# Designing a minibinder for Pseudoalteromonas cytochrome c

Target, cytochrome c from Pseudoalteromonas: MRISFFLTSSFFLFATSFNSIAKNQNDWILNQTTEQDRFAIIQKYLRGFDQPMLEVGQRFEKMHEAVERNNPEFAEYQWRKIKTTIHNGTLKRPARAHNANAILFSGLWKKVQTSLLDGKPSDHKTAFNIAKGACMACHAAEKKAYINNQALFDLTF

Starting binder: MSDDDDDDFKRRVAAALAAFYAAGPEGIKFYVPSDPDDDNAPYEAIRVTTEEEFIAFYRRYDRQ

Structure prediction before any mutation:
């Protein structure tokens, strides 16, 4: 009869000490104790503006290559995805929207797109250089001009 | 600034000028944060409408 009491006591203490033992450890969002904590950990996981800018950089390289290969349709595809990626970044970092809108989306993005769709090869090359200039100007305005000092921004026509 | 640094600046400013010329006669509006590490810090809005203003803006912030 002593074994049943010890097992019951140990299980109860173990259960009260590990209120979430029955939960899947991989449910790292659902296991948060409050709705606010669930959203907080999701926002932390999504990180900052640097993550979308990594994708933007890769697409910028592909845009240059596409223009170099006389493939303006793929350059325009990359340019559209750059817009979407920057916009998504501004949703989680709204402070970046001021310069994104004023420098890029107020008309310059559309002019680059039009030159890729309707231009000749020299216009595509000029469009890429315009796009690069906008990227670098935004980084300077944000007081992050050190971003411009990398091989990515040596791409040119 | 060394000669190599000055040449790098001229190259970067030339690239950025392509965007300025494409922006047209209204120029470009910049939002410069008072603290680049604090998203809640206020911004100063600066509109540049001339090449001279754009080069001066870019010179000020390209090195900072």
């Amino acid at each position: 009869m002593r074994i049943s009491f010890f097992l019951t006591s140990s299980f109860f203490l173990f259960a009260t000490s590990f209120n979430s033992i029955a939960k899947n450890q991989n449910d790292w969002i659902l296991n948060q104790t409050t709705e606010q904590d669930r959203f907080a950990i999701i926002q932390k996981y999504l990180r900052g503006f640097d993550q979308p800018m990594l994708e933007v950089g890769q697409r910028f390289e592909k845009m240059h290559e596409a223009v170099e290969r006389n493939n303006p349709e793929f350059a325009e595809y990359q340019w559209r995805k750059i817009k979407t990626t920057i916009h998504n970044g501004t949703l989680k970092r709204p402070a970046r929207a001021h310069n994104a809108n004023a420098i890029l989306f107020s008309g310059l993005w559309k002019k680059v797109q039009t030159s890729l769709l309707d231009g000749k090869p020299s216009d595509h090359k000029t469009a890429f250089n315009i796009a690069k200039g906008a990227c670098m100007a935004c980084h300077a305005a944000e007081k992050k001009a050190y971003i411009n000092n990398q091989a990515l921004f040596d791409l040119t026509f | 600034m060394s000669d190599d640094d000055d040449d790098d600046f001229k190259r970067r400013v030339a690239a950025a000028l392509a965007a300025f010329y494409a922006a047209g006669p209204e120029g470009i509006k910049f939002y410069v944060p008072s603290d680049p590490d604090d998203d809640n810090a206020p911004y100063e809005a600066i509109r540049v409408t001339t090449e001279e203003e754009f080069i001066a803006f870019y010179r000020r912030y390209d090195r900072q």

Every structure and outcome here is a model prediction, not an experimental result.

## A15E, A22E and S34Q

Binder A15 grazes target N129, K132, G133 and M136; binder A22 meets target I130 and hydrogen-bonds to K111 through its backbone; binder S34 brushes target K143. What would you expect from these swaps?

Expect weaker binding than the starting design, the first incumbent. Neither glutamate holds a contact, and Q34 adds nothing. Large, charged side chains may fit these helix positions poorly.

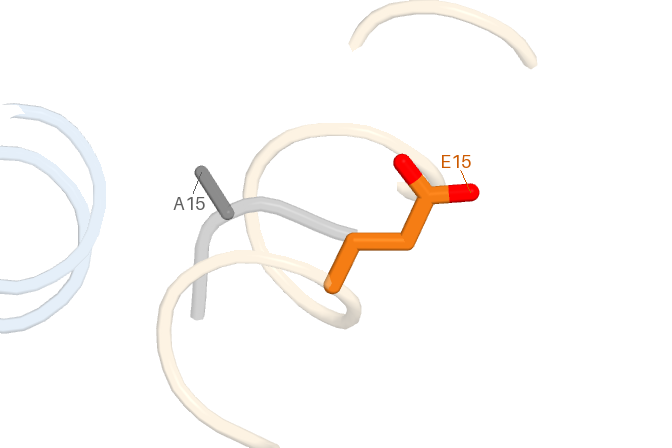
A15E, with the old binder overlaid on the new pose, has no target residue near enough to draw; close-ups show old side chains gray, new ones orange and target residues blue. Each close-up shows one of several predicted models, with close polar atoms joined by dashes; the text follows the consensus of the predictions, so the two can differ.

## Y31F and Y61K

Binder Y31 lies against target H98, N99 and A102, with a backbone hydrogen bond to N99. Binder Y61 covers target A140 and K143. How does this variant compare with the incumbent?

Its predicted affinity falls far short. F31 keeps the tyrosine's contacts, but K61 only skims target K143. Replacing a ring with a positive charge beside that lysine is the likelier cost.

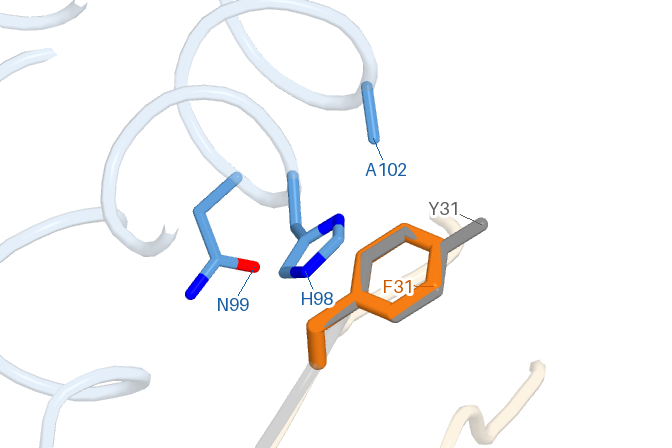
Y31F with target H98, N99 and A102.

## A15S and Y58E

Binder A15 sits lightly on the target, while binder Y58 rests on target A140 and hydrogen-bonds to N148. Is predicted binding worse or better with these swaps?

Worse. S15 reaches target K132, but E58 hardly meets A137 and A140. A carboxylate probably covers these alanines less well than a ring.

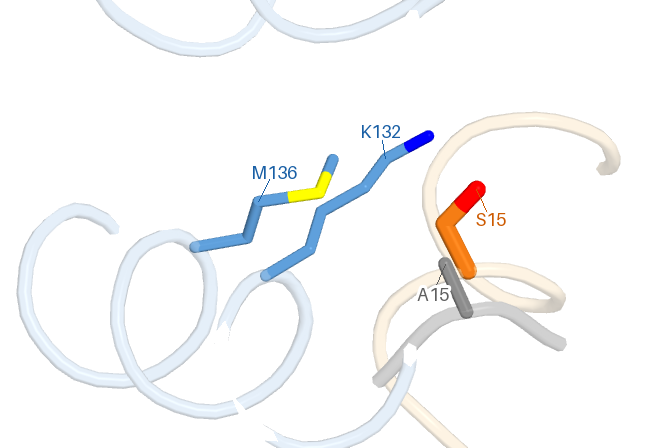
A15S with target K132 and M136.

## A23Q, P33K and D39Y

Binder A23 brushes target K111. Binder P33 touches target E142 and makes a backbone hydrogen bond to K143; binder D39 touches target A95 and forms a salt bridge with R96. Does this variant retain less predicted affinity than the incumbent?

Yes, far less, and it cannot be placed reliably. Losing proline's rigidity or aspartate's charge could each be responsible.

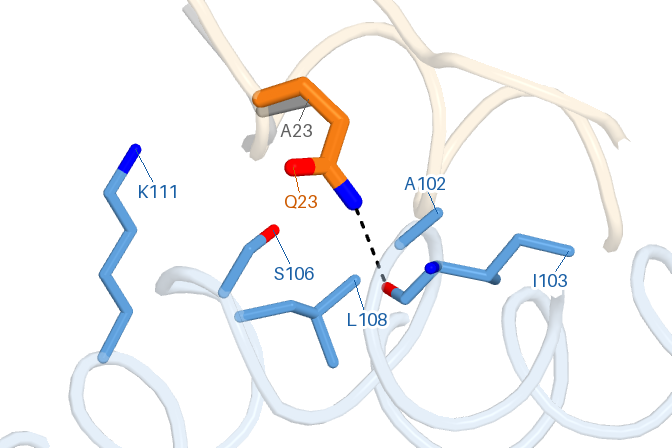
A23Q with target A102, I103, S106, L108 and K111.

## D37I and Y58F

Binder D37 forms a salt bridge with target K144, and binder Y58 contacts target A140 and N148. What would you expect here?

Expect much weaker binding, with no dependable arrangement of the complex. Isoleucine cannot make the salt bridge and phenylalanine lacks the hydrogen-bonding hydroxyl; this variant alone cannot separate the two losses.

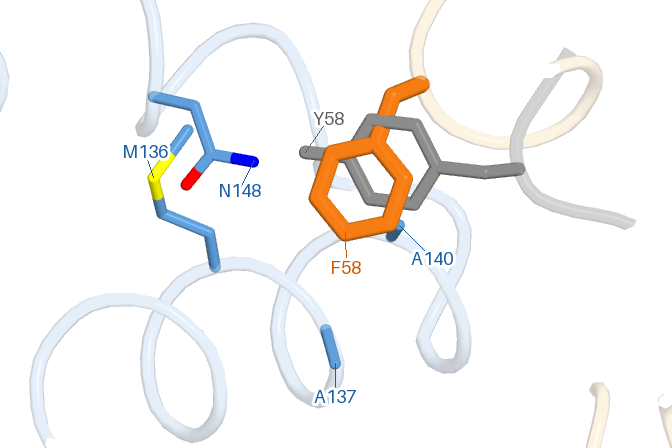
Y58F with target M136, A137, A140 and N148.

## A15H and Y58I

The swaps again replace the binder's lightly engaged A15 and its ring over target A140. How does the variant compare with the incumbent?

It is predicted to bind far less well. H15 gains a hydrogen bond to target K132, but I58 scarcely reaches A140. The branched side chain may be too short to replace a ring.

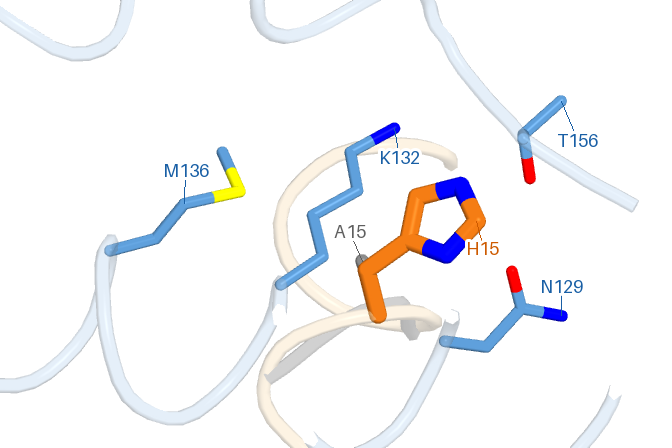
A15H with target N129, K132, M136 and T156.

## R12I, Y58W and Q64D

Binder R12 leans on target M136, Y58 on target A140 and N148, and Q64 faintly on target K143. Is predicted binding worse or better?

Worse. W58 spreads over target M136, A137 and A140 without the N148 hydrogen bond, I12 nearly loses M136, and D64 holds nothing. Arginine's reach may matter more than tryptophan's extra surface.

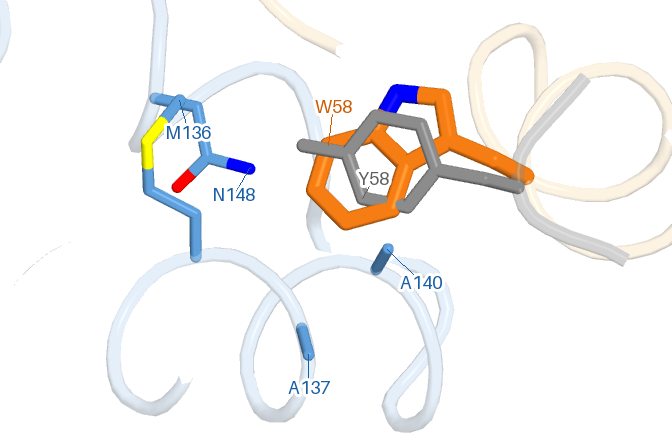
Y58W with target M136, A137, A140 and N148.

## F30N, P33K and F57N

Binder F30 nestles among target I103, A137 and A141. Binder F57 also touches target A141, and P33 meets target E142 and K143. Does the variant retain less predicted affinity?

Yes, far less, and its placement is uncertain. Small polar asparagines plausibly dismantle a hydrophobic cluster, though P33K also featured in an earlier steep drop.

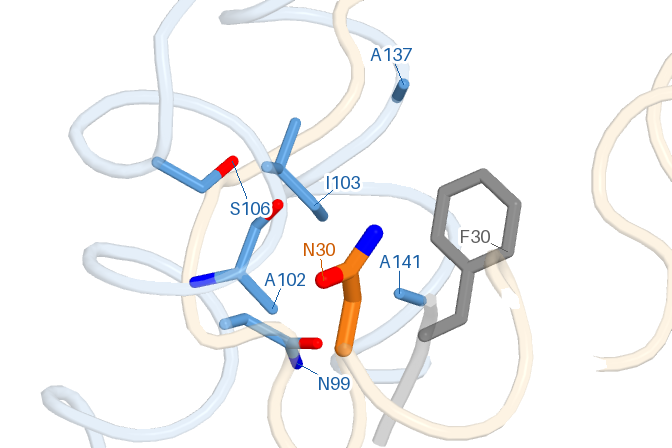
F30N, overlaid on the earlier design's pose, with target residues including I103, A137 and A141.

## Y31H and P33E

Binder Y31 spans target H98, N99 and A102, and binder P33 adjoins target E142 and K143. What would you expect from these swaps?

Expect weaker binding. Both backbone hydrogen bonds survive, but H31 loses target A102. E33 pairs with target R96 while approaching the negative E142, and binder D37 loses its salt bridge. Repulsion and a shifted loop may outweigh the new pairing.

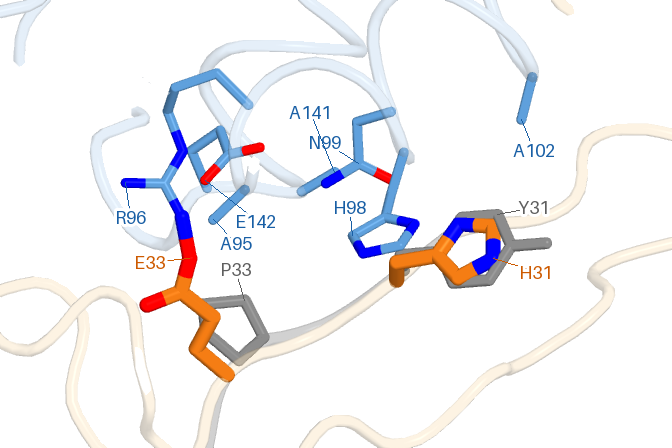
Y31H and P33E with target residues including R96, H98, N99 and E142.

## Y58F and R60K

Binder Y58 contacts target A140 and N148, whereas binder R60 has no lasting partner. How does this variant compare with the incumbent?

It is predicted to bind better and becomes the incumbent, carrying both swaps forward. F58 stays on target A140, K60 remains unengaged, and binder A15 settles onto target M136. The contacts do not establish which swap helps. The hydroxyl at 58 does appear dispensable, which casts suspicion on D37I in the earlier pairing.

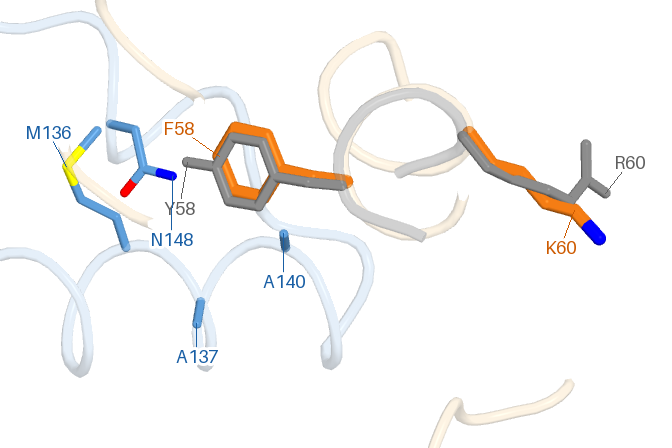
Y58F and R60K with target M136, A137, A140 and N148.

## A19V and V32Q

Binder A19 fits against target G133 and A134, and binder V32 against target K143. Is predicted binding worse or better with these swaps?

Far worse. Q32 keeps its contact and V19 adds target L108, but binder A15 and A22 lose their hold. Valine may wedge the helix away from a surface with room only for alanine.

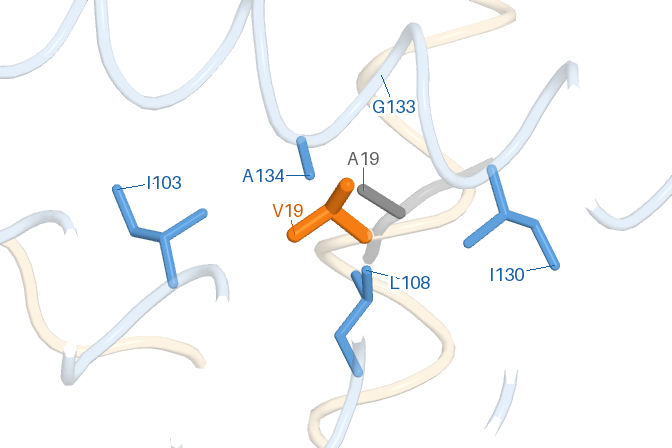
A19V with target I103, L108, I130, G133 and A134.

## R12K and A15G

Binder R12 and A15 both rest on target M136. Does this variant retain less predicted affinity than the incumbent?

Yes, far less. K12 keeps the methionine contact, but G15 only grazes target N129 and G133. Glycine removes a contacting methyl group and may also loosen the helix.

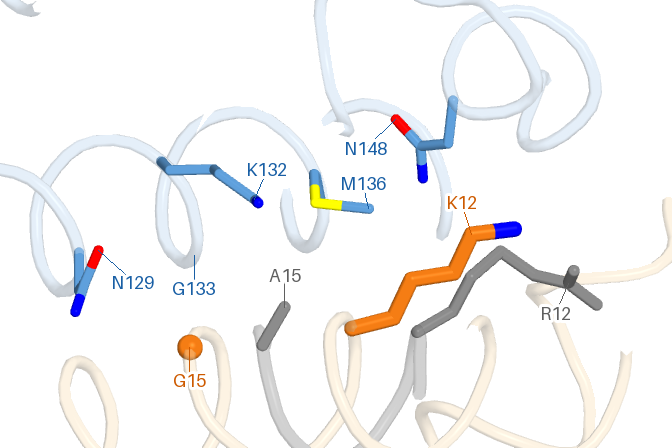
R12K and A15G with target N129, K132, G133, M136 and N148.

## R12M, Y43T and F57I

Binder R12 touches target M136, and F57 target A141. Binder Y43 lies along target A95 and H98, hydrogen-bonding to R96 and the A95 backbone. What would you expect?

Expect much weaker binding, with no trustworthy docking position. Shortening two aromatic side chains probably leaves gaps, though R12M may contribute.

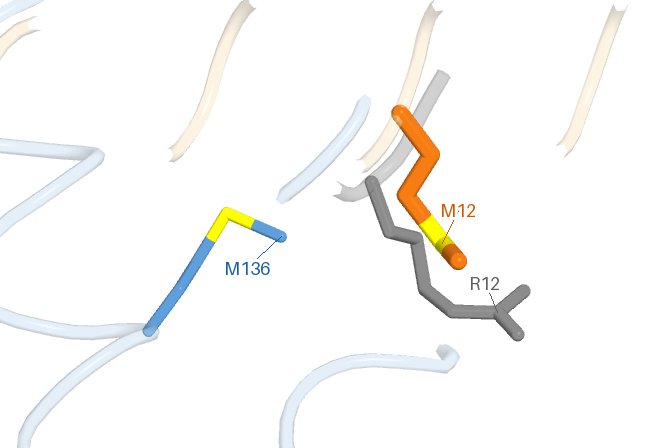
R12M, overlaid on the earlier design's pose, with target M136.

## K10Q, I28M and A45V

Binder K10 and A45 have no steady target partners, and I28 now only brushes target I103. How does this variant compare with the incumbent?

Its predicted affinity is higher, so it becomes the incumbent with all three swaps. M28 settles against target I103, binder S34 gains a backbone hydrogen bond to target K143, and binder F54 replaces F30 on target A137. Methionine's flexible reach may help, but Q10 and V45, still unengaged, could act through the fold.

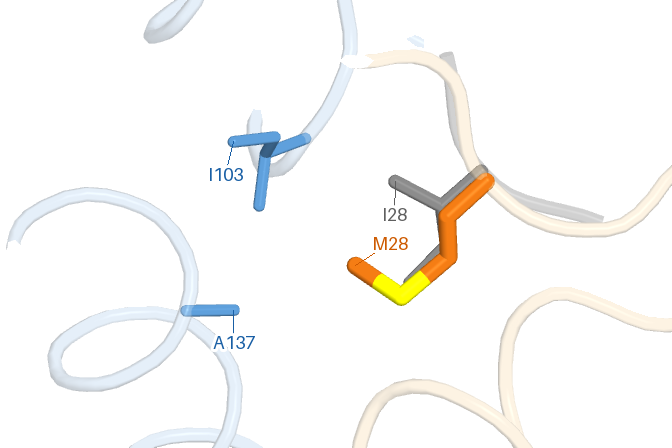
I28M with target I103 and A137.

## R12N, A16Q and Y31L

Binder R12 rests on target M136, A16 skims target G133 and M136, and Y31 contacts target H98, N99 and A102. Is predicted binding worse or better?

Far worse. N12 keeps target M136 and Q16 engages M136 and A137, but L31 loses A102. Binder A19 leaves target A134 and F54 leaves target A137, suggesting that the bulkier glutamine displaces its neighbours.

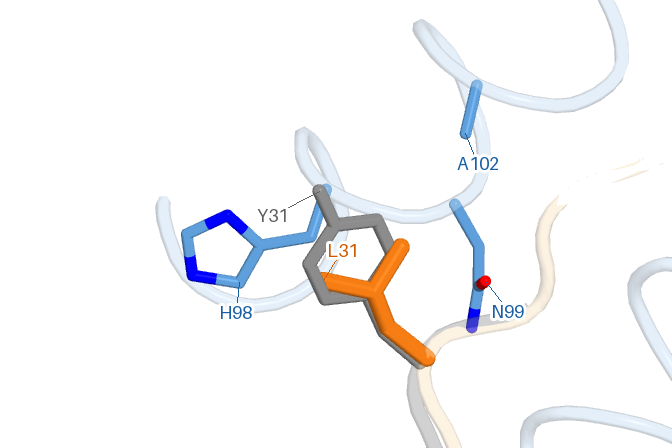
Y31L with target H98, N99 and A102.

## A18Y, Y31H and S34E

Binder A18 touches target I130, Y31 target H98 and A102. Binder Y31 and S34 make backbone hydrogen bonds to target N99 and K143, respectively. Does this variant retain less predicted affinity?

No, about the same, and the incumbent stays. Y18 extends to target T126 and N129, H31 loses A102, and both hydrogen bonds persist. Gains and losses may cancel.

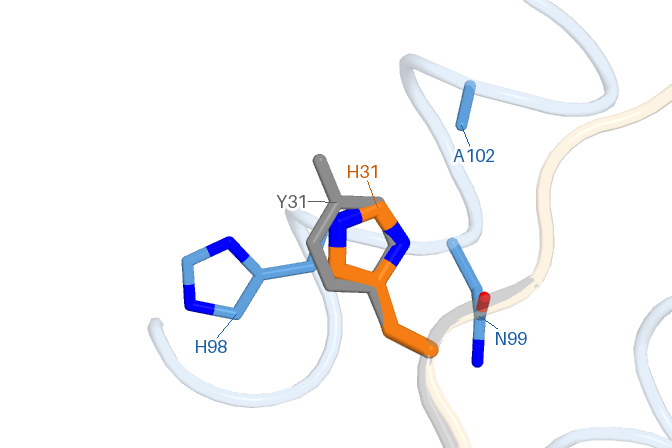
Y31H with target H98, N99 and A102.

## A15Y, V32Y and F54L

Binder A15 meets target M136, V32 target K143, and F54 target A137. What would you expect from these swaps?

Expect much weaker binding. Y15 trades target M136 for K132 and a hydrogen bond to T156, and Y32 adds target A141. However, L54 disengages and binder Y61 loses target A140 and K143. The new rings may crowd out established contacts.

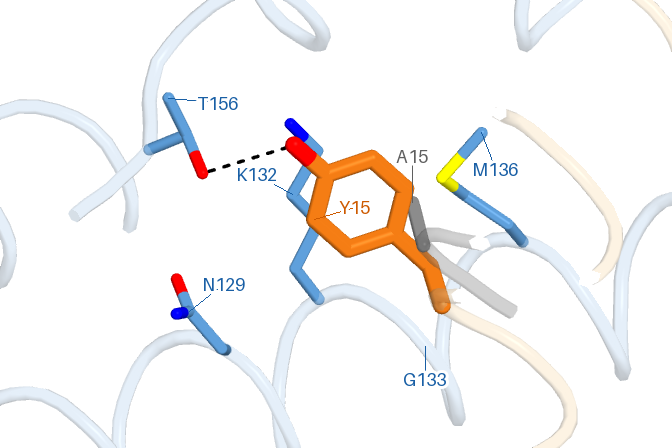
A15Y with target N129, K132, G133, M136 and T156.

## What this target wants from a binder

The best design carries K10Q, I28M, A45V, Y58F and R60K. It is predicted to bind far better than the start, with a confidently modelled interface.

Final binder: MSDDDDDDFQRRVAAALAAFYAAGPEGMKFYVPSDPDDDNAPYEVIRVTTEEEFIAFFRKYDRQ

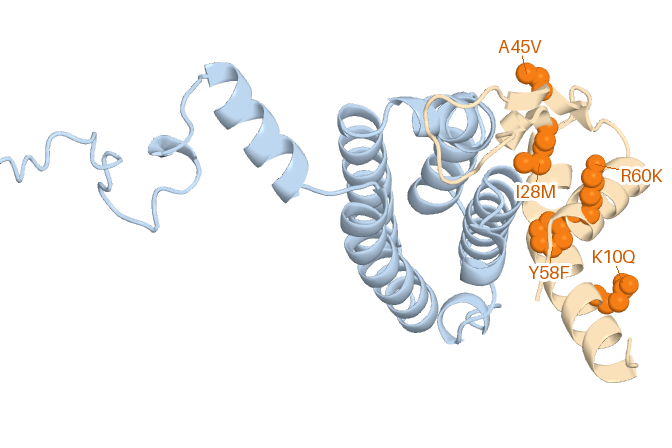
The final complex, with the target pale blue, the binder pale orange and changed side chains as orange spheres.

Because swaps came in groups, preferences at single positions are inferences. The predictions favor keeping binder alanines 15, 16, 19 and 22 along the target helix bearing I130, G133 and M136, with R12 reaching M136. Every variant changing these positions lost ground, whereas position 18 appears to accept a ring.

They also favor hydrophobic coverage: binder M28 and F30 on target I103, and aromatic F54, F57, F58 and Y61 over target A137, A140 and A141. Binder Y31 and Y43 flank target H98, and backbone hydrogen bonds from binder 31, 33 and 34 hold target N99 and K143. Proline is the safest choice at 33, with acidic binder D37 and D39 facing target K144 and R96.

The predictions argue against crowding the alanine-rich helix face, replacing the aromatic cluster with shorter or charged side chains, and giving up either salt bridge. A new contact seldom seems to repay the loss of established ones.